The target is a cyclic nucleotide-binding domain protein from Bacteriovoracales.

Target sequence: MNDFLNNEGPKPIKFKKGQVLYVEGEPSNYVYLIKSGIVKLIKEDAGRLVAIARLKDKEFIGLESFFSDSSRKESAVAVEETNAFMIKRNDLKGAMKTCPEWMNDLISLMSGRLENTMDILRAHRISDDLEQGFGFGQDEEVKIKKSLEEYKKKKGL

Starting binder: MDKDEAEEAAEFMIDFLEFLLDRWRDFLQALIKNMEPGKDLEEAREDFEEMEKIVKSAIEEFRKDRD

Predicted starting complex, target first:
Amino acid sequence: MNDFLNNEGPKPIKFKKGQVLYVEGEPSNYVYLIKSGIVKLIKEDAGRLVAIARLKDKEFIGLESFFSDSSRKESAVAVEETNAFMIKRNDLKGAMKTCPEWMNDLISLMSGRLENTMDILRAHRISDDLEQGFGFGQDEEVKIKKSLEEYKKKKGL
Amino acid sequence: MDKDEAEEAAEFMIDFLEFLLDRWRDFLQALIKNMEPGKDLEEAREDFEEMEKIVKSAIEEFRKDRD
């Protein structure tokens, strides 16, 4: 699974609880593979934060918008200490060129279809975090909003 | 292109394809639990089932050729 990620390209990185990985609208320059910890994908809806996904170890963050060459469709925040590998867009694109064309075509198609399914979830205000109410506490949402704004300011967004 | 490098990239992409299927299945499960039955839900379910079949078959054929 992780041969590409272990030795020659990926860089280990740690995120503290509350730390932002990326924000909605940002260019999609990196993908993350979680080694430990939990990251929530977050979208703003009517002034409120909605957690649309909860990702854990062995899961990828940011692949959907990365392969579609679009800007980030949502923000990503570590909700506990998270260790991950950061994979540059160019390194991943290089690896994709060595794969059979059917793999690349299929990934593109699946990424688009996955995004459509996520659009339906958002339209009906459904979180895939259904496994026991992993919404935000009032204090948690305020802290996350603050972290997102600070991140945007640092990145000139 | 180095054969060993190409094989490593292909295995990474297979892991990614399987991850996408798992995430899509999770999203579909969320839809099923939270939407009333209807045309949109049925189309989403059929779309996933068709893609799952294609991806699993393609991975299986790729692995046969690897040996």
């Amino acid at each position: 699974m992780n041969d590409f990620l272990n030795n020659e390209g990926p860089k280990p990185i740690k995120f503290k609880k509350g730390q932002v990985l990326y924000v909605e609208g940002e260019p999609s320059n990196y993908v993350y593979l979680i080694k430990s910890g939990i990251v929530k994908l977050i979208k703003e809806d009517a002034g409120r934060l909605v957690a649309i996904a909860r990702l854990k170890d062995k899961e990828f963050i940011g692949l959907e918008s990365f392969f579609s060459d679009s800007s980030r469709k949502e923000s990503a925040v570590a909700v506990e200490e998270t260790n991950a590998f950061m994979i540059k867009r160019n390194d991943l694109k290089g690896a994709m060129k060595t794969c059979p064309e059917w793999m690349n075509d299929l990934i593109s198609l699946m990424s688009g279809r996955l995004e459509n399914t996520m659009d339906i979830l958002r339209a009906h205000r459904i979180s895939d975090d259904l496994e026991q109410g992993f919404g935000f506490g009032q204090d948690e949402e305020v802290k996350i909003k603050k972290s997102l704004e600070e991140y945007k300011k640092k990145k000139g967004l | 292109m180095d054969k060993d490098e190409a094989e490593e990239a292909a295995e990474f992409m297979i892991d990614f394809l399987e991850f996408l299927l798992d995430r899509w299945r999770d999203f579909l499960q969320a839809l099923i639990k939270n939407m009333e039955p209807g045309k949109d839900l049925e189309e989403a379910r059929e779309d996933f089932e068709e893609m799952e079949k294609i991806v699993k078959s393609a991975i299986e054929e790729f692995r046969k050729d690897r040996d």

All structures and binding effects described here are computational predictions rather than observations.

## Step 1: A30P+D47E

Predicted engagement of the target by the A30P+D47E variant is essentially unchanged. In the binder's first helix, Ala30 touches target Leu130, whereas proline, usually awkward within a helix, touches Leu121. In its second helix, Glu47 preserves Asp47's salt bridge to target Arg113, so either acid seems to serve. The starting design remains the incumbent.

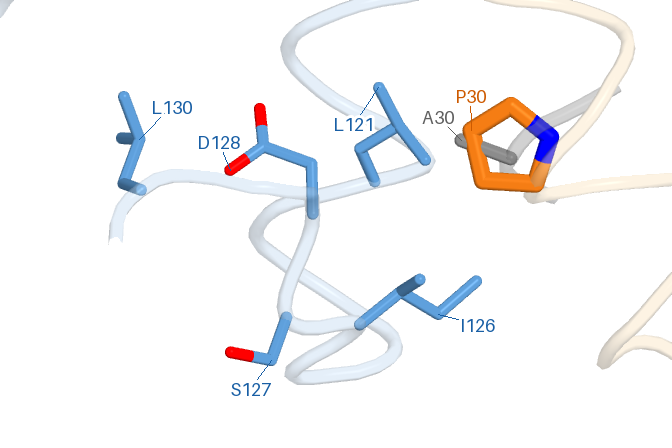
A30P near target Leu121 and Leu130, with the old side chain gray, the new one orange and target residues blue. These views use one predicted model apiece and draw its polar contacts as dashes; the text goes by what most predictions agree on, which may be fewer bonds.

## Step 2: A9G+L20I

Effect on affinity, A9G+L20I: none expected. Both sites lie in the binder's first helix. Ala9 only grazes target Thr98 and Cys99, as does glycine. Ile20 rests against target Met110 just as Leu20 does, plausibly because it is equally large and hydrophobic. Neither mutation is kept.

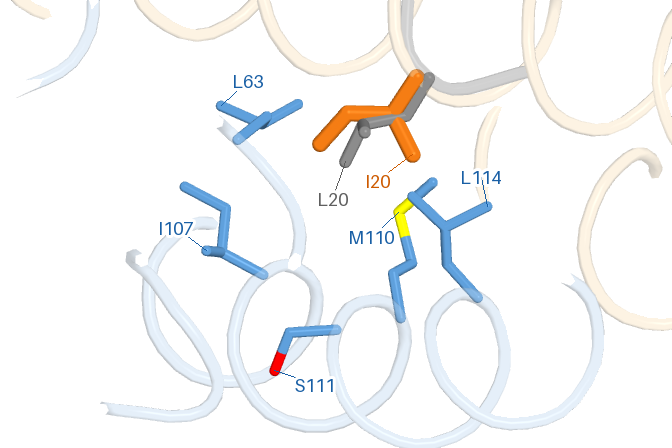
L20I among target Leu63, Ile107 and Met110.

## Step 3: A9V

According to the prediction, A9V makes the binder no better or worse at holding the target. The larger valine reaches target Leu5 and Ala95, but binder Asn34 loses contact with target Ile126 and Leu130. The changes may offset each other, and the incumbent stays.

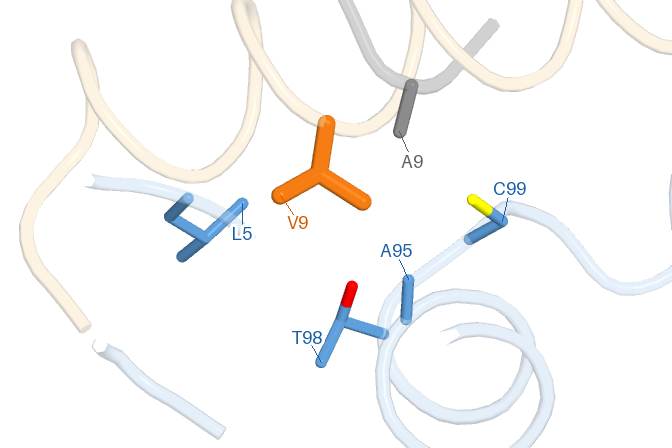
A9V beside target Leu5 and Ala95.

## Step 4: A10K+L20F

Predicted engagement by the A10K+L20F variant wanes. In the incumbent's first helix, Ala10 meets target Met103 and Leu20 meets target Met110. The variant cannot be placed reliably, so its contacts are unknown. A charge beside methionine or a ring too bulky for leucine's space could be responsible. Both mutations are dropped.

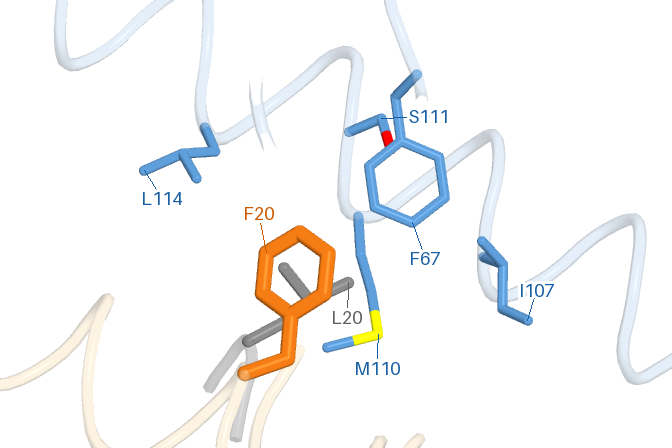
L20F near target Phe67, Ile107 and Met110.

## Step 5: F16S+L20N

Effect on affinity, F16S+L20N: predicted to be detrimental. Binder Phe16, a helical turn from Leu20, nestles against target Leu63, Phe67 and Ile107. The variant's binding geometry is uncertain, but smaller polar side chains would probably cover this oily surface poorly. The incumbent stands.

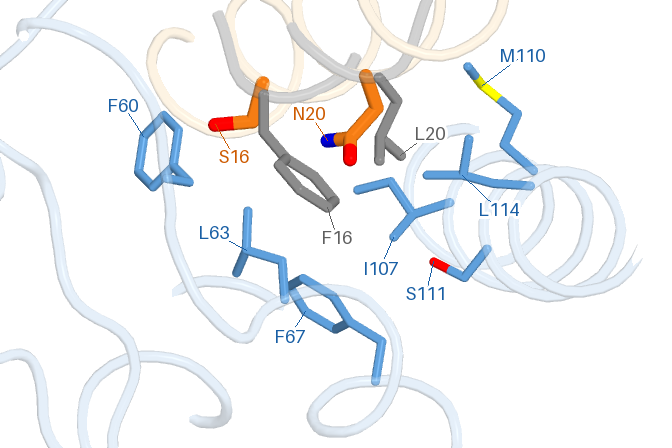
F16S+L20N laid onto the earlier design's pose, near target Leu63, Phe67, Ile107 and Met110.

## Step 6: F27N

According to the prediction, F27N makes the binder far better at holding the target. Phe27, in the binder's first helix, lies against target Leu114, Met118 and Leu121. Asparagine retains Leu121 and hydrogen-bonds to target Thr117, while binder Trp24 gives up its own bond to that threonine.

Nearby, binder Leu17 gains target Met110, and binder Leu20 gains target Ile107. One inference is that removing the ring lets the helix settle more favorably while the amide satisfies the threonine hydroxyl. Even a hydrophobic contact can be worth trading away. This variant becomes the incumbent.

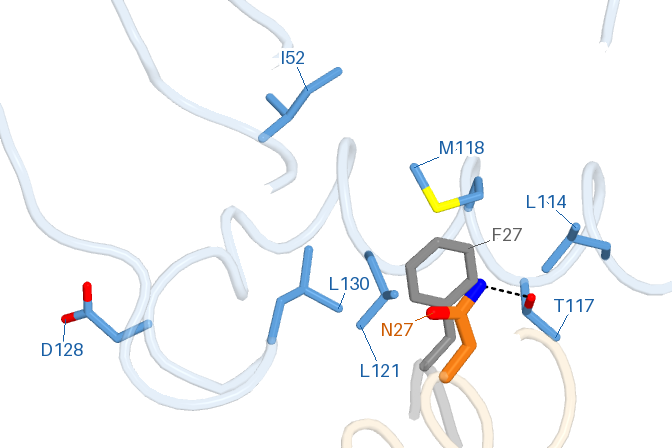
F27N among target Leu114, Thr117, Met118 and Leu121.

## Step 7: E8A+M13A

Predicted engagement by the E8A+M13A variant holds about level. Early in the binder's first helix, Glu8 merely brushes target Asn2, so has little to lose. Met13, however, spans target Ala95, Met96, Cys99, Met103 and Ile107, and alanine keeps only Met103. Binder Ala10 regains contact with that methionine, but the contacts do not really explain such tolerance. Neither mutation is adopted.

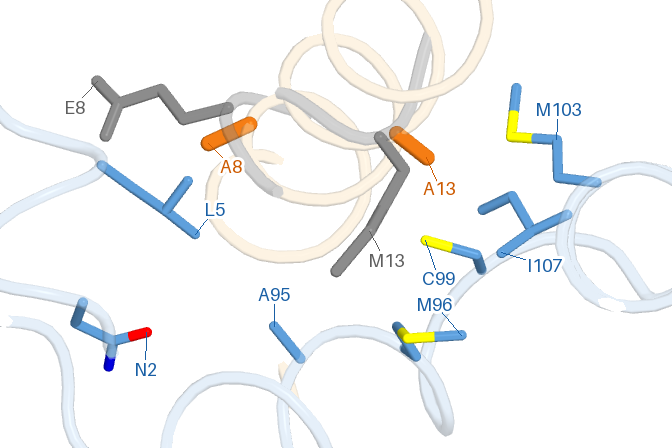
E8A+M13A near target Asn2, Met96, Met103 and Ile107.

## Step 8: F19Y+D47S

Effect on affinity, F19Y+D47S: computed to be detrimental. In the binder's first helix, Tyr19 keeps Phe19's contacts with target Glu59, Phe60 and Leu63, adding a hydrogen bond to the Phe60 backbone. Binder Ser47 offers target Arg113 a hydrogen bond in place of a salt bridge, and binder Leu17 loses target Met110. Losing the charge pair is a plausible cause, though untested alone. The incumbent is retained.

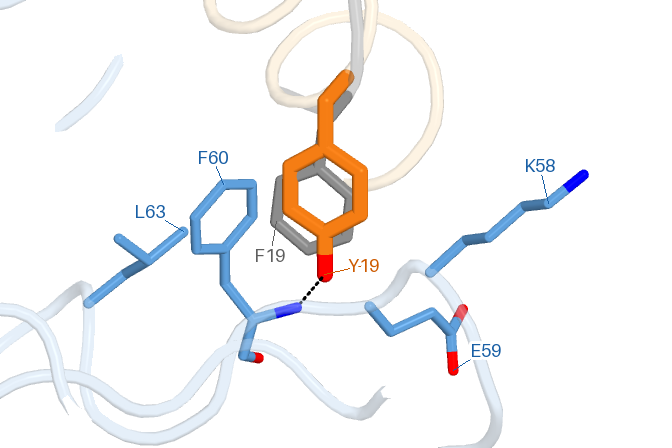
F19Y beside target Glu59, Phe60 and Leu63.

## Step 9: L17F+I59R

According to the prediction, L17F+I59R makes the binder much worse at holding the target. Leu17, midway along the binder's first helix, fits against target Leu106, Ile107 and Met110. Ile59, in its second helix, only skims target Trp102. No dependable pose emerges, so crowding by the ring and the added charge both remain suspects. The pair is discarded.

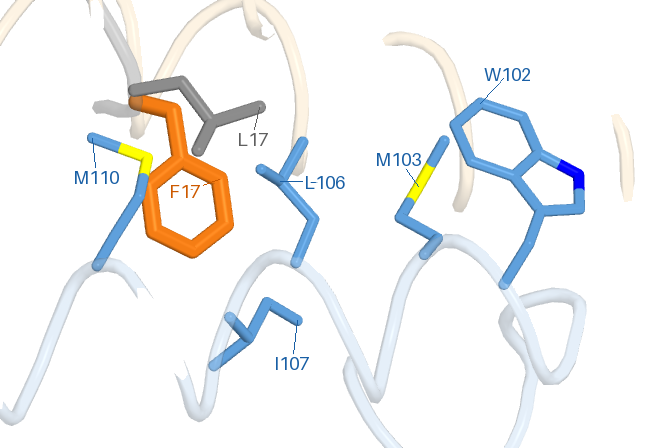
L17F near target Leu106, Ile107 and Met110.

## Step 10: L20K

Predicted engagement by the L20K variant falls sharply. Binder Leu20 sits against target Ile107 and Met110, whereas lysine makes only glancing contact with Met110 and Leu114. Binder Trp24 recovers its hydrogen bond to target Thr117, apparently without compensating. This nonpolar patch probably cannot repay the cost of stripping water from a charged group. Leucine stays.

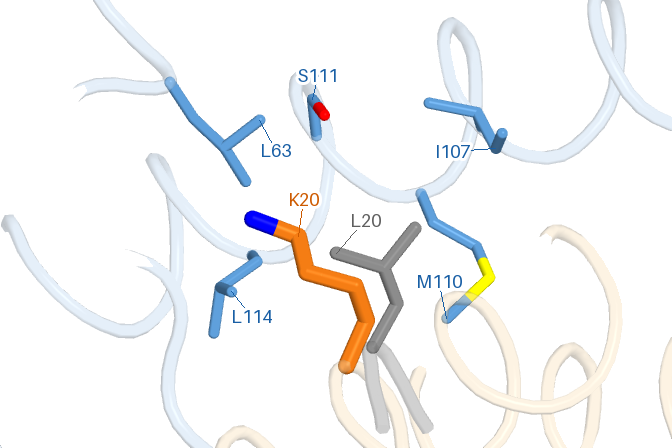
L20K near target Ile107, Met110 and Leu114.

## Step 11: F19H

Effect on affinity, F19H: none expected. Binder His19 preserves the contacts with target Glu59, Phe60 and Leu63 and, like tyrosine, hydrogen-bonds to the Phe60 backbone. The site seems to accept a more polar ring, though the added bond brings no evident net benefit. Phe19 is retained.

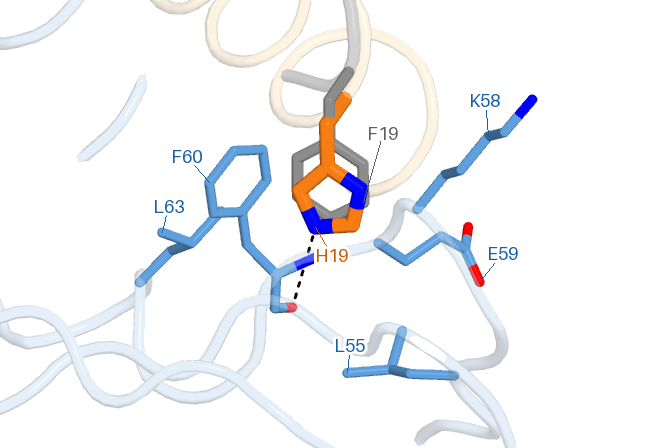
F19H beside target Glu59, Phe60 and Leu63.

## Step 12: L20Q

According to the prediction, L20Q leaves the binder far worse at holding the target. The variant has no trustworthy pose to inspect. Because glutamine is neutral, charge alone is unlikely to be the trouble at binder position 20: target Ile107 and Met110 appear to need a hydrophobic partner. The incumbent stands.

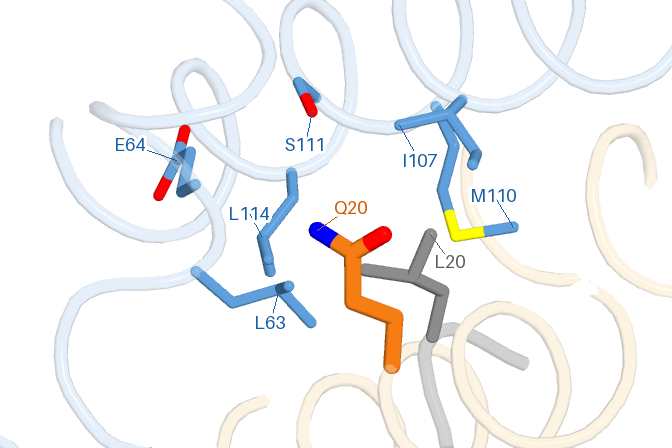
L20Q among target Leu63, Ile107 and Met110.

## Step 13: A10M+R23Q

Predicted engagement by the A10M+R23Q variant weakens. In the binder's first helix, Met10 presses against target Cys99 and Pro100, where alanine made little contact, and Gln23 keeps Arg23's contact with target Leu114. Meanwhile, binder Phe12 loses target Phe4 and Leu5, and binder Met13 loses target Ile107. The added bulk may displace the helix, or the lost charge may matter. Neither mutation is kept.

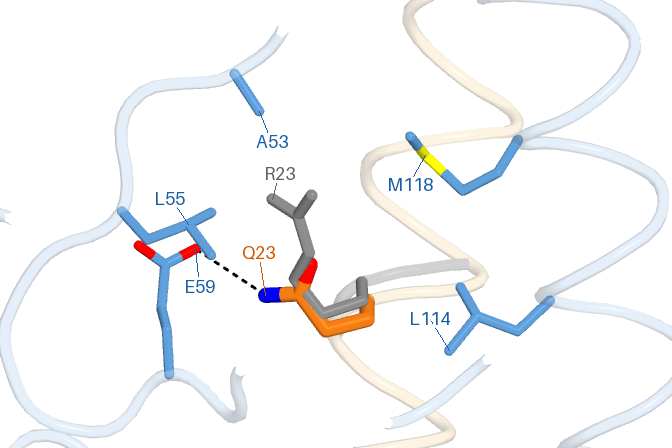
R23Q near target Leu55, Glu59 and Leu114.

## Step 14: I54H

Effect on affinity, I54H: none expected. Ile54, in the binder's second helix, scarcely reaches target Leu106, and histidine finds no lasting partner. The position probably lies too far toward the rim to matter much, and the incumbent stays.

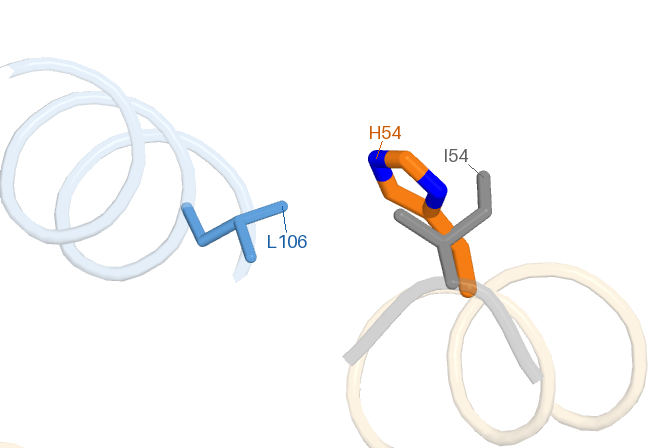
I54H near target Leu106.

## Step 15: E8D+L17F

According to the prediction, E8D+L17F makes the binder much worse at holding the target. Again, no convincing pose emerges. E8D only shortens a peripheral acid on the binder, while L17F also appeared in step 9. Suspicion therefore falls on a rigid ring crowding target Leu106, Ile107 and Met110, although L17F has not been tested alone. Both mutations are dropped.

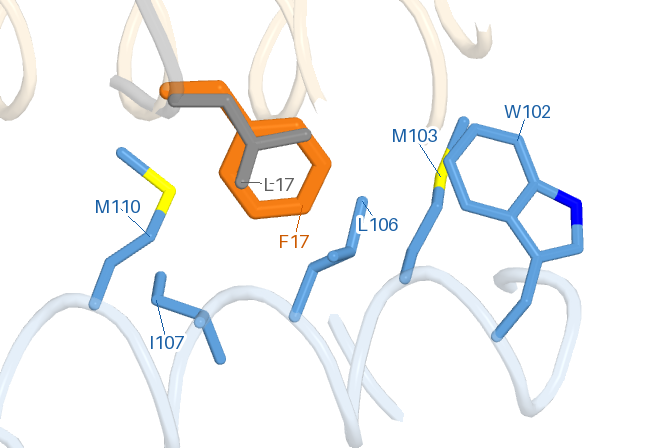
L17F among target Trp102, Leu106, Ile107 and Met110.

## Step 16: F16M+A30L

Predicted engagement by the F16M+A30L variant intensifies. Binder Met16 keeps phenylalanine's contacts with target Phe60, Leu63, Phe67 and Ile107 and also reaches Leu92, perhaps because it is flexible yet still hydrophobic. Binder Leu30 settles against target Leu121 and Asp128, where alanine only brushed Leu121 and Ile126. Either change could supply the gain, and both enter the new incumbent.

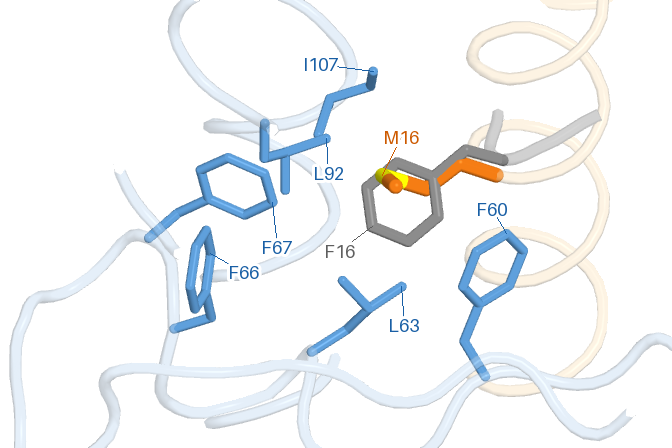
F16M among target Phe60, Leu63, Phe67, Leu92 and Ile107.

## Step 17: D26H+M51V

Effect on affinity, D26H+M51V: predicted to be beneficial. In the binder's first helix, Asp26 has no steady partner, whereas histidine hydrogen-bonds to target Asp128 and lies against Leu130. Binder Arg23 gains a salt bridge to Asp128 and a hydrogen bond to the backbone of target Arg54. Removing a negative charge may let this acidic target loop approach.

In the binder's second helix, Val51 preserves methionine's contacts with target Leu109 and Met110. The new contacts point toward D26H, but the mutations are not tested separately. Both are carried forward.

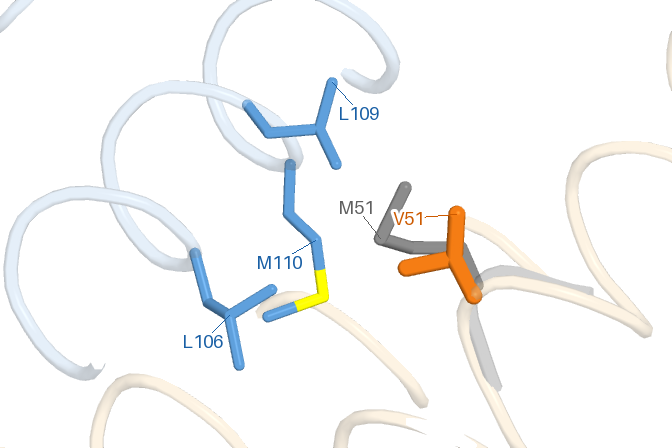
M51V beside target Leu106, Leu109 and Met110.

## The resulting design

The best design combines F16M+D26H+F27N+A30L+M51V. It is predicted to bind far better than the start, with a confidently modelled interface.

Final binder: MDKDEAEEAAEFMIDMLEFLLDRWRHNLQLLIKNMEPGKDLEEAREDFEEVEKIVKSAIEEFRKDRD

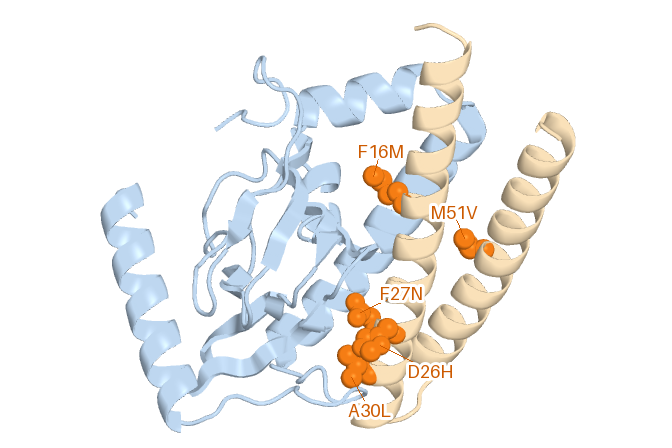
The final complex, with the target pale blue, the binder pale orange and side chains that differ from the start as orange spheres.

## What this target wants

The predictions favor a hydrophobic center at binder positions 16, 17 and 20, covering target Leu63, Phe67, Leu106, Ile107 and Met110. Methionine suits 16, leucine suits 17, and leucine or isoleucine suits 20. From the binder's second helix, Val51, Val55 and Phe62 extend this surface across target Leu109, Met110 and Trp102.

Beyond that center, the predictions favor matched polar partners. Binder Asn27 bonds to target Thr117 and gives the clearest gain from a lone mutation. Binder Arg23 and His26 meet target Asp128, with binder Leu30 covering target Leu121 nearby, and an acid at binder position 47 pairs with target Arg113. Binder positions 8, 9, 13 and 54 tolerate the replacements in steps 2, 3, 7 and 14, and position 19 accepts phenylalanine or histidine.

The predictions argue most firmly against polar or charged side chains at binder position 20, and against phenylalanine in place of Asn27. With less certainty, because those mutations come in pairs, they also disfavor phenylalanine at 17 or 20, serine at 16, long side chains at 10, and loss of the charge at 23 or 47.